Antibody variants against UPF0215 protein NEQ431

An isoleucine near the start of a helix, just past a loop bearing arginine and lysine, marks this site on UPF0215 protein NEQ431 from Nanoarchaeum equitans. The binder facing it is an antibody Fv. Every structure and outcome here is computed, and none comes from an experiment.

Target sequence: MKKFARFIGIDDGYFVRNVHKKTKLIGAITKHTILDGVLSREITIDGDDVSEKIIDMIKNSNHYYQIRGIILYGITFAGFNIADVELIYKNLGLPIIIVMERPPKDIFYKAIEKYKPNGIELIKKAGPIYKTKTPFGYTYYQVYGIDKDTASNIINNLAIVSKIPEPARVAHMIARGVTKGDSSKPRAGGDSNPGPAG

Starting design: VH: QVQLQESGPGLVKPSETLSLTCTVSNYYLTDYYVHWVRQAPGKGLEWLGYIYYTGDTDYNTPFTSRLTISVDTSKNQFSLKLSSVTAADTAVYYCARDEETKDTGSSWIFEGYFDYWGQGTLVTVSS VL: EIVLTQSPDFQSVTPKEKVTITCRASQSIGSFIHWYQQKPDQSPKLLIKYASKSFSGIPSRFSGSGSGTDFTLTINSLEAEDAATYYCQQSYSWPYTFGQGTKLEIK

This is the structural model for those sequences.
């Protein structure tokens, strides 16, 4: 993979169910590991609009023709808003890598069956989960429109401070920062949440 | 400091309903699930079910017909009701919290471990 | 339902010894196993999360390892205060389940 190739990492922001209706969707464009642009849209919590928003955000950007791949931080966004990798690939012609810190639990699939059953087919389109060793531990990933070994090389080239590639890691930080006011804040319960002894 | 505290009657008659309350403080309800776990005297731990602040719940299979878990967010209280009790339901009952996974994607779900537990309350089912 | 089988059920140990407790899952569960210590008349206390990650404030003599179906809790150089019952717990699938427990006593 060329050292100067551009990738876009995508993640959603903080939200609270029954309070918020939408949250941010952030695209972080890197030239290799250096941030080169930031794109944003809003998506519906537990909605169906994330794929269309990803397509629109990238296709209407000044970076579209320079981007060589899409790195999704997980397949679900804003709860049960599930990316359709087939639709995204068809509309953008860009390979897709889905990255995760941990393999999904059986509980994840049961939650999709219970709360978003029409999303089961979208989950299936993302294919099998692979793992690759990085200096920071194992990264789990799925691919669409790219072979797993090429994706593994991309992950390892872009994972410089954590096992999550920089485009996705930076998208996560920006999404949290703009929705919660501080990218390093826990979801809630910071300084006011002391633990019991031991 | 995070606190979970179980309360309720220590003695319940057979065939009646066991009713417990877990009062929580010093953390944001929107970041955690509350689980109920019990332990019969001298025995191991048994998971009963969970609840989210939205009221969303799920129960361990043997209890689905007898167990109700509920929440009152205005009082920071989670409740457990177990109907038609027998001596087999004698146990220490714990509430415990399980953090919602902070990372995105496949991670809106449970971290899966209980970082804080209540002190537990013994409920004896006796005629 | 995923059954967790701990071994041994009971062990009488001498201080300073290395102790190994195993937990075997009835199916592959990745690294979604957690370890607890429970002293008499106390609530369980989290020791290890995700098979091998020490929880905050836990003495370094406690460590965990394994993935898939076979997991181990190790206590290097046992202390008298480690006399307790130890449980593994899986969070891979509903229902959450616990191992039957391993009771450690100090000689």
């Amino acid at each position: 993979m060329k050292k100067f190739a551009r990738f876009i990492g995508i993640d959603d922001g903080y939200f609270v169910r029954n309070v918020h209706k939408k949250t941010k969707l952030i695209g972080a464009i890197t030239k290799h590991t250096i941030l080169d642009g930031v794109l944003s849209r809003e998506i519906t919590i537990d909605g169906d609009d994330v794929s269309e928003k990803i397509i629109d955000m990238i296709k209407n950007s000044n970076h579209y023709y320079q981007i060589r791949g899409i790195i999704l931080y997980g397949i679900t966004f804003a709860g049960f808003n599930i990316a359709d990798v087939e639709l995204i690939y068809k509309n953008l012609g860009l390979p897709i890598i889905i990255v995760m810190e941990r393999p999904p639990k059986d509980i994840f699939y049961k939650a999709i069956e219970k709360y978003k059953p029409n999303g089961i087919e979208l989950i299936k389109k993302a294919g099998p989960i692979y793992k690759t060793k990085t200096p920071f531990g194992y990264t789990y990933y799925q691919v669409y429109g790219i072979d797993k070994d090429t994706a593994s090389n991309i992950i390892n080239n872009l994972a410089i401070v954590s096992k999550i590639p920089e485009p996705a890691r930076v998208a996560h930080m920006i999404a949290r920062g703009v929705t919660k006011g501080d990218s390093s804040k826990p979801r809630a319960g910071g300084d006011s949440n002391p633990g019991p002894a031991g | 400091q995070v606190q979970l505290q179980e309360s309720g009657p220590g003695l319940v008659k057979p065939s009646e309903t066991l009713s417990l309350t877990c009062t929580v403080s010093n953390y944001y309800l929107t970041d955690y699930y509350v689980h109920w776990v019990r332990q019969a005297p001298g025995k191991g731990l048994e998971w009963l079910g969970y609840i989210y602040y939205t009221g969303d719940t799920d129960y361990n299979t043997p209890f689905t017909s007898r167990l109700t878990i509920s929440v009152d967010t205005s009082k920071n209280q989670f409740s457990l009701k177990l109907s038609s009790v027998t001596a087999a339901d004698t146990a220490v009952y714990y509430c415990a919290r399980d953090e919602e996974t902070k990372d995105t994607g496949s991670s809106w779900i449970f971290e899966g471990y209980f970082d804080y537990w209540g002190q537990g309350t013994l409920v004896t089912v006796s005629s | 339902e995923i059954v967790l089988t701990q071994s041994p059920d009971f062990q009488s140990v001498t201080p300073k010894e290395k102790v190994t407790i195993t937990c075997r899952a009835s199916q592959s569960i990745g690294s979604f196993i957690h370890w607890y210590q429970q002293k008499p008349d106390q609530s369980p206390k989290l020791l290890i999360k995700y098979a091998s990650k020490s929880f905050s404030g836990i003495p370094s003599r406690f460590s965990g390892s394994g993935s898939g179906t076979d997991f181990t809790l190790t206590i290097n150089s046992l202390e008298a205060e480690d006399a307790a019952t130890y449980y593994c717990q899986q969070s891979y699938s509903w229902p959450y389940t616990f191992g039957q427990g391993t009771k450690l006593e100090i000689k």

Residues are numbered sequentially along each chain. Antibody residues are marked heavy-chain or light-chain, and all others belong to the target. Each candidate is made from the current lead, initially the starting design, and compared with it.

1. What does the light-chain swap K53Q, in CDR-L2, do? Result: Predicted binding is about the same, and the lead stays. The lysine has no steady target contact, and the glutamine only grazes R102. The pose shifts and heavy-chain D31 gains a hydrogen bond to Y14, but removing the positive charge brings no clear benefit.

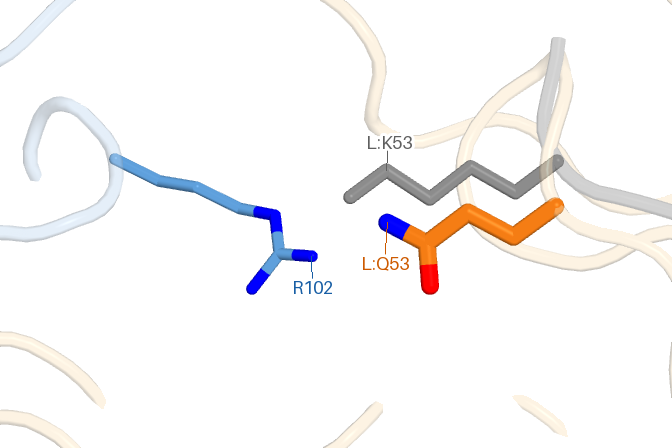
Light-chain K53Q beside R102, with the old side chain gray, the new one orange and the target blue. Only one of the repeated predictions is pictured each time, with dashes for its possible hydrogen bonds; a bond that most other predictions lack is treated as absent in the text.

2. How does heavy-chain F110I, in CDR-H3, fare? Result: The candidate is predicted to bind far worse and is set aside. Both residues make a backbone hydrogen bond to K105, but only phenylalanine rests against I107. As the pose shifts, light-chain Y92 also loses its backbone hydrogen bond with I107. Isoleucine is hydrophobic too, so the ring's reach and shape probably matter.

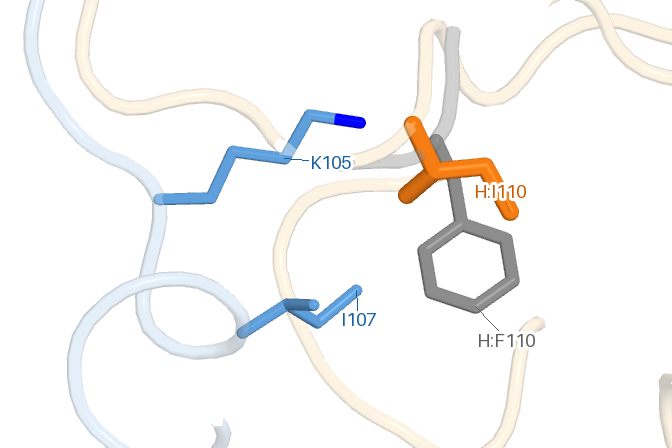
Heavy-chain F110I with target residues K105 and I107.

3. What happens with light-chain W94M, in CDR-L3? Result: The modelled interface deteriorates sharply, so tryptophan stays. Its broad ring lies against I107, a fit that a slender, flexible methionine may be unable to reproduce. The candidate cannot be placed reliably on the target, leaving its new contacts unknown.

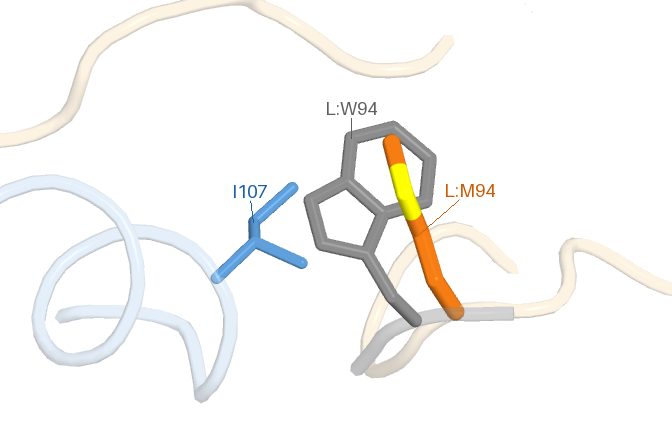
Light-chain W94M with target residue I107.

4. What follows from light-chain K53E, in CDR-L2? Result: Predicted binding is stronger, and this candidate becomes the current lead. Where lysine has no lasting partner, glutamate forms a salt bridge with R102 in a shifted pose. Since neutral glutamine makes little difference here, the gain seems to come from offering the arginine an opposite charge.

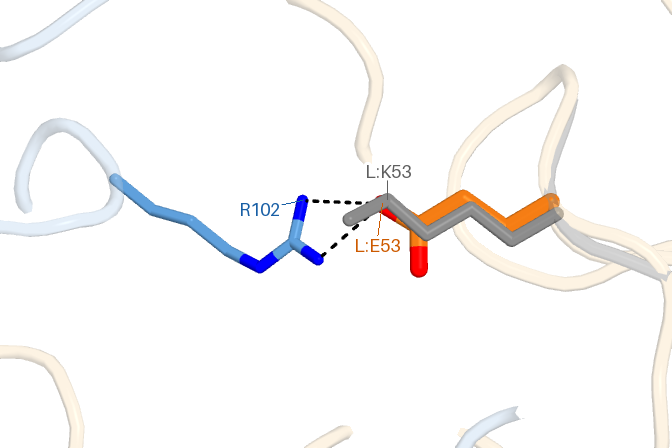
Light-chain K53E with target residue R102.

5. How does the design respond to heavy-chain L29V, in CDR-H1? Result: It scores below the current lead, and the swap is dropped. Neither residue touches the target steadily, yet the pose moves, and heavy-chain F110 and light-chain Y96 lose their packing against I107. This position often supports its loop from within, so a smaller side chain may act indirectly.

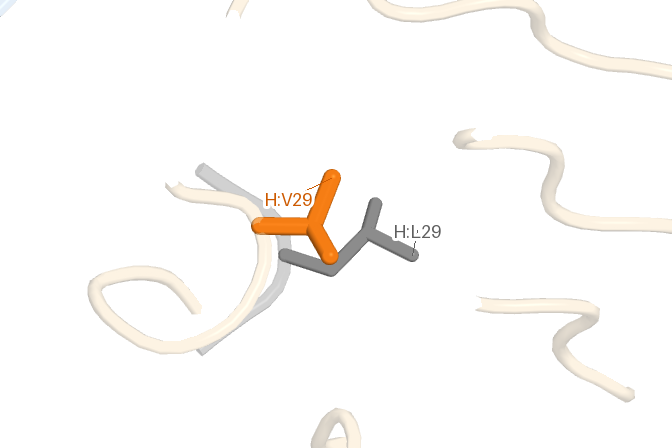
Heavy-chain L29V, with no target residue near enough to draw.

6. What about light-chain S56K, in CDR-L2? Result: The candidate scores about level with the current lead and is not carried forward. Neither serine nor lysine holds a target contact, so the added charge finds no steady partner. In the shifted pose, heavy-chain Q1 gains a backbone hydrogen bond to D191, while heavy-chain E111 loses its own to K105.

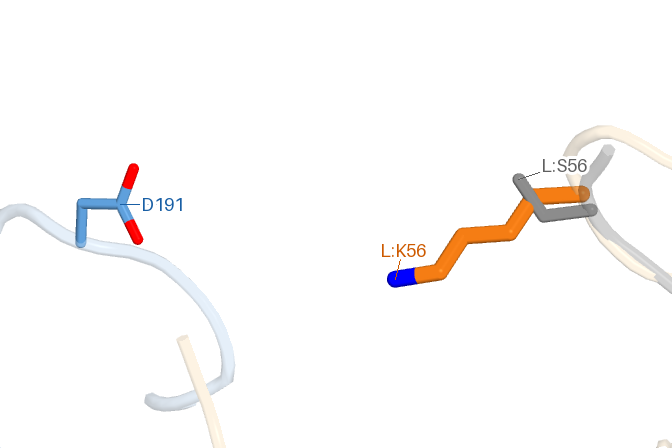
Light-chain S56K with target residue D191.

7. What does heavy-chain L29I do in CDR-H1? Result: The modelled interface improves slightly, making this the current lead. Like leucine, isoleucine has no steady contact with the target. Elsewhere, heavy-chain D31 gains a hydrogen bond to Y14, heavy-chain Y53 settles against R17, and heavy-chain D103 makes a backbone hydrogen bond to H172. The same bulk, differently branched, may seat the loop a little better.

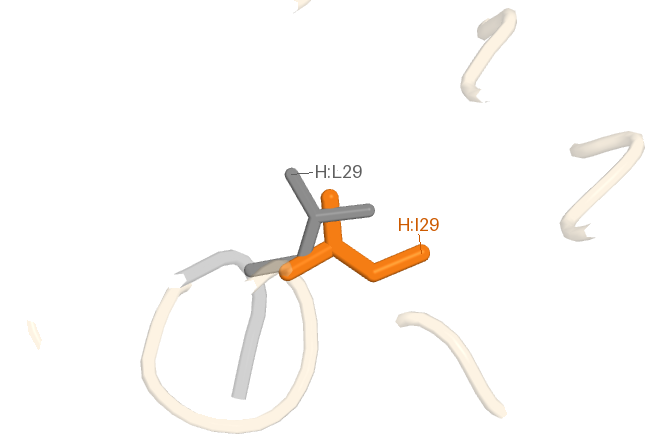
Heavy-chain L29I, with no target residue near enough to draw.

8. How do the heavy-chain swaps T30A/D115E, in CDR-H1 and CDR-H3, fare together? Result: This candidate is expected to be a weaker binder, and neither swap is kept. Alanine touches V16 as threonine does, and neither acid at heavy-chain 115 engages the target steadily. The pose shifts, costing heavy-chain Y53 its packing against R17 and heavy-chain D56 its hydrogen bond to Y115. Those losses may explain the decline, but either swap could cause them.

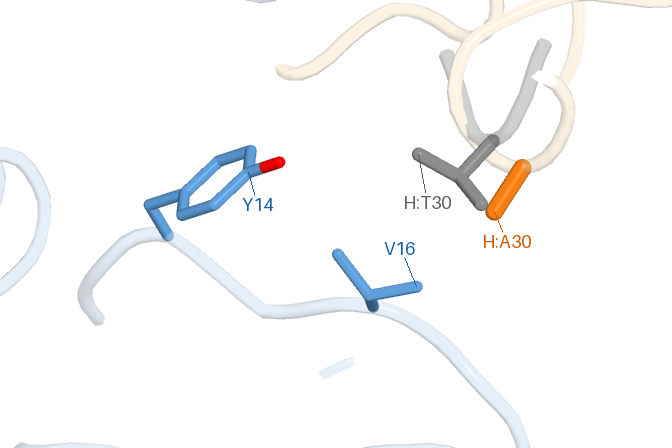
Heavy-chain T30A with target residues Y14 and V16.

9. What comes of heavy-chain N26F/light-chain F32A, in CDR-H1 and CDR-L1? Result: Predicted binding is essentially unchanged, and the current lead stands. Heavy-chain 26 has no steady contact either way. At light-chain 32, phenylalanine lies against R102, P103 and K105, whereas alanine reaches only K105. New hydrogen bonds to K114 and Y115 in the shifted pose may compensate, so the pair does not show that the ring is dispensable.

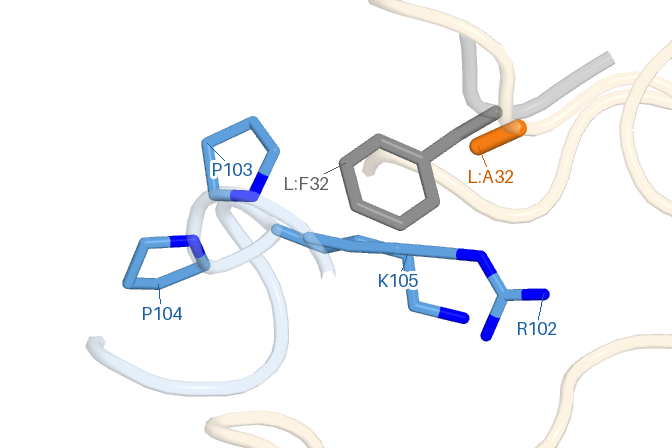
Light-chain F32A with target residues R102, P103, P104 and K105.

10. Where does heavy-chain I29A, in CDR-H1, leave the design? Result: It scores far below the current lead, so isoleucine stays. Unlike isoleucine, alanine reaches the target, touching V16 and making a backbone hydrogen bond to Y14. However, the rearrangement breaks the hydrogen bonds from heavy-chain D31 to Y14 and from heavy-chain Y53 to the R17 backbone. Together with the valine result, this suggests that bulk supporting the loop is worth more here than direct contact.

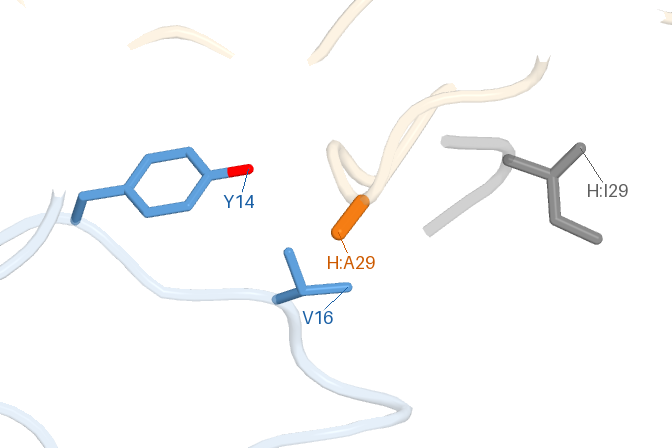
Heavy-chain I29A with Y14 and V16, the old binder laid onto the new pose.

11. What is the effect of heavy-chain F110E/light-chain F32W, in CDR-H3 and CDR-L1? Result: Predicted binding is far weaker, and both swaps are discarded. In a different pose, glutamate forms a salt bridge with K105 but lacks phenylalanine's backbone hydrogen bond and I107 packing. Tryptophan still meets R102 and K105 but loses P103. The decline echoes heavy-chain F110I, although the tryptophan's share cannot be separated.

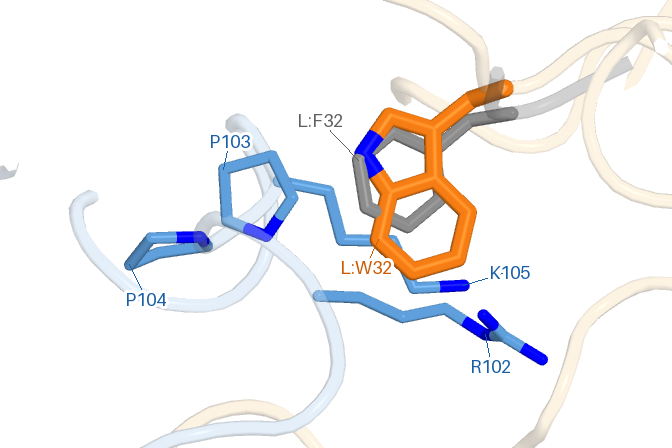
Light-chain F32W with target residues R102, P103, P104 and K105.

12. How does heavy-chain N26G/light-chain F32Y, in CDR-H1 and CDR-L1, compare? Result: The candidate is predicted to bind slightly better and becomes the current lead. Tyrosine keeps a ring against R102 and K105 and trades packing on P103 for a hydrogen bond to its backbone, presumably through the added hydroxyl. Glycine brushes G189, G190, S192 and A197, where asparagine has no steady contact. Either swap, or both, could supply the gain.

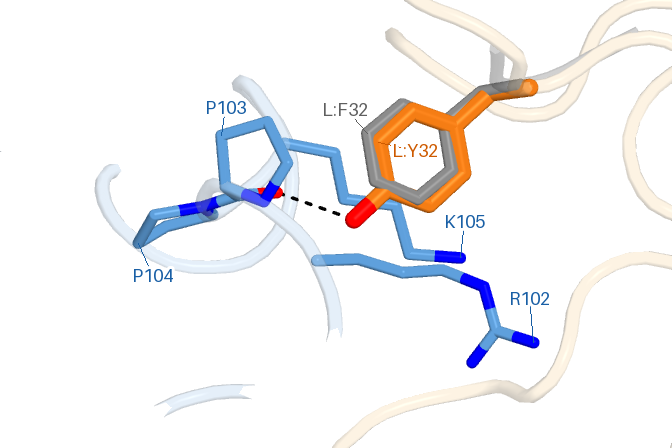
Light-chain F32Y with target residues R102, P103, P104 and K105.

13. What do the light-chain swaps Y92D/W94F do in CDR-L3? Result: The modelled interface deteriorates, and the current lead is retained. Aspartate preserves the backbone hydrogen bonds with D106 and I107 but gives up tyrosine's packing against K105 and D106. Phenylalanine still meets I107, while light-chain S93 loses its hydrogen bond to D106. Reduced aromatic surface and an acid placed beside D106 are both plausible causes.

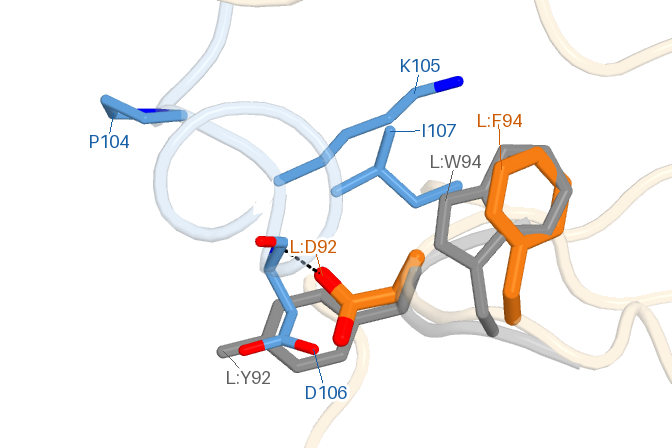
Light-chain Y92D/W94F with target residues P104, K105, D106 and I107.

14. What happens with heavy-chain K102Y/W108E, in CDR-H3? Result: The candidate is predicted to bind worse, and neither swap is adopted. Tyrosine keeps lysine's contact with Y14 and adds R176. Glutamate forms salt bridges with R102 and K105, where the current lead's tryptophan has no steady contact. The pose shifts and heavy-chain D31 loses its hydrogen bond to Y14, but the contacts do not readily explain the decline.

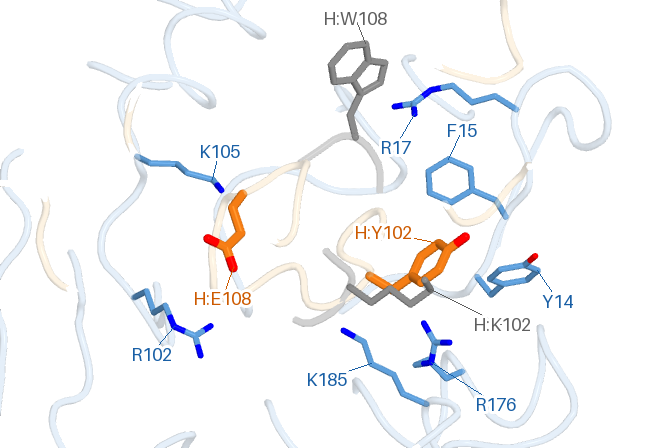
Heavy-chain K102Y/W108E with target residues including Y14, R102, K105 and R176.

The best design overall is candidate 12, which carries heavy-chain N26G/L29I and light-chain F32Y/K53E. It is expected to be a far stronger binder than the start, and its interface is modelled with confidence.

Final design: VH: QVQLQESGPGLVKPSETLSLTCTVSGYYITDYYVHWVRQAPGKGLEWLGYIYYTGDTDYNTPFTSRLTISVDTSKNQFSLKLSSVTAADTAVYYCARDEETKDTGSSWIFEGYFDYWGQGTLVTVSS VL: EIVLTQSPDFQSVTPKEKVTITCRASQSIGSYIHWYQQKPDQSPKLLIKYASESFSGIPSRFSGSGSGTDFTLTINSLEAEDAATYYCQQSYSWPYTFGQGTKLEIK

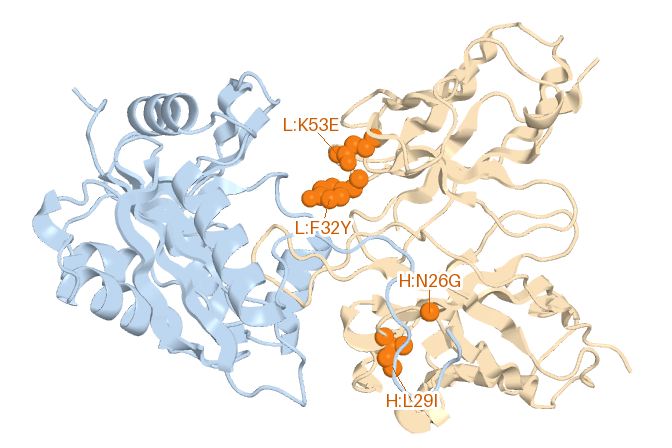
The whole final complex, with the target pale blue, the binder pale orange and side chains that differ from the start as orange spheres.

What, then, does this target want? The predictions favor aromatic side chains around I107, supplied by heavy-chain F110 and light-chain W94 and Y96, with light-chain Y92 pairing along the backbone of D106 and I107. At the neighboring basic loop, they favor an acid at light-chain 53 facing R102. Tyrosine at light-chain 32 also fits there, though its benefit is seen only alongside glycine at heavy-chain 26.

On the loop from Y14 to R17, heavy-chain T30, D31, Y53, E100 and K102 make the contacts, apparently helped by a bulky aliphatic residue at heavy-chain 29, while heavy-chain D56 bonds to Y115 in a helix. The predictions argue against shrinking heavy-chain 29, removing the rings at heavy-chain 110 or light-chain 94, or assuming that every new salt bridge improves the whole interface.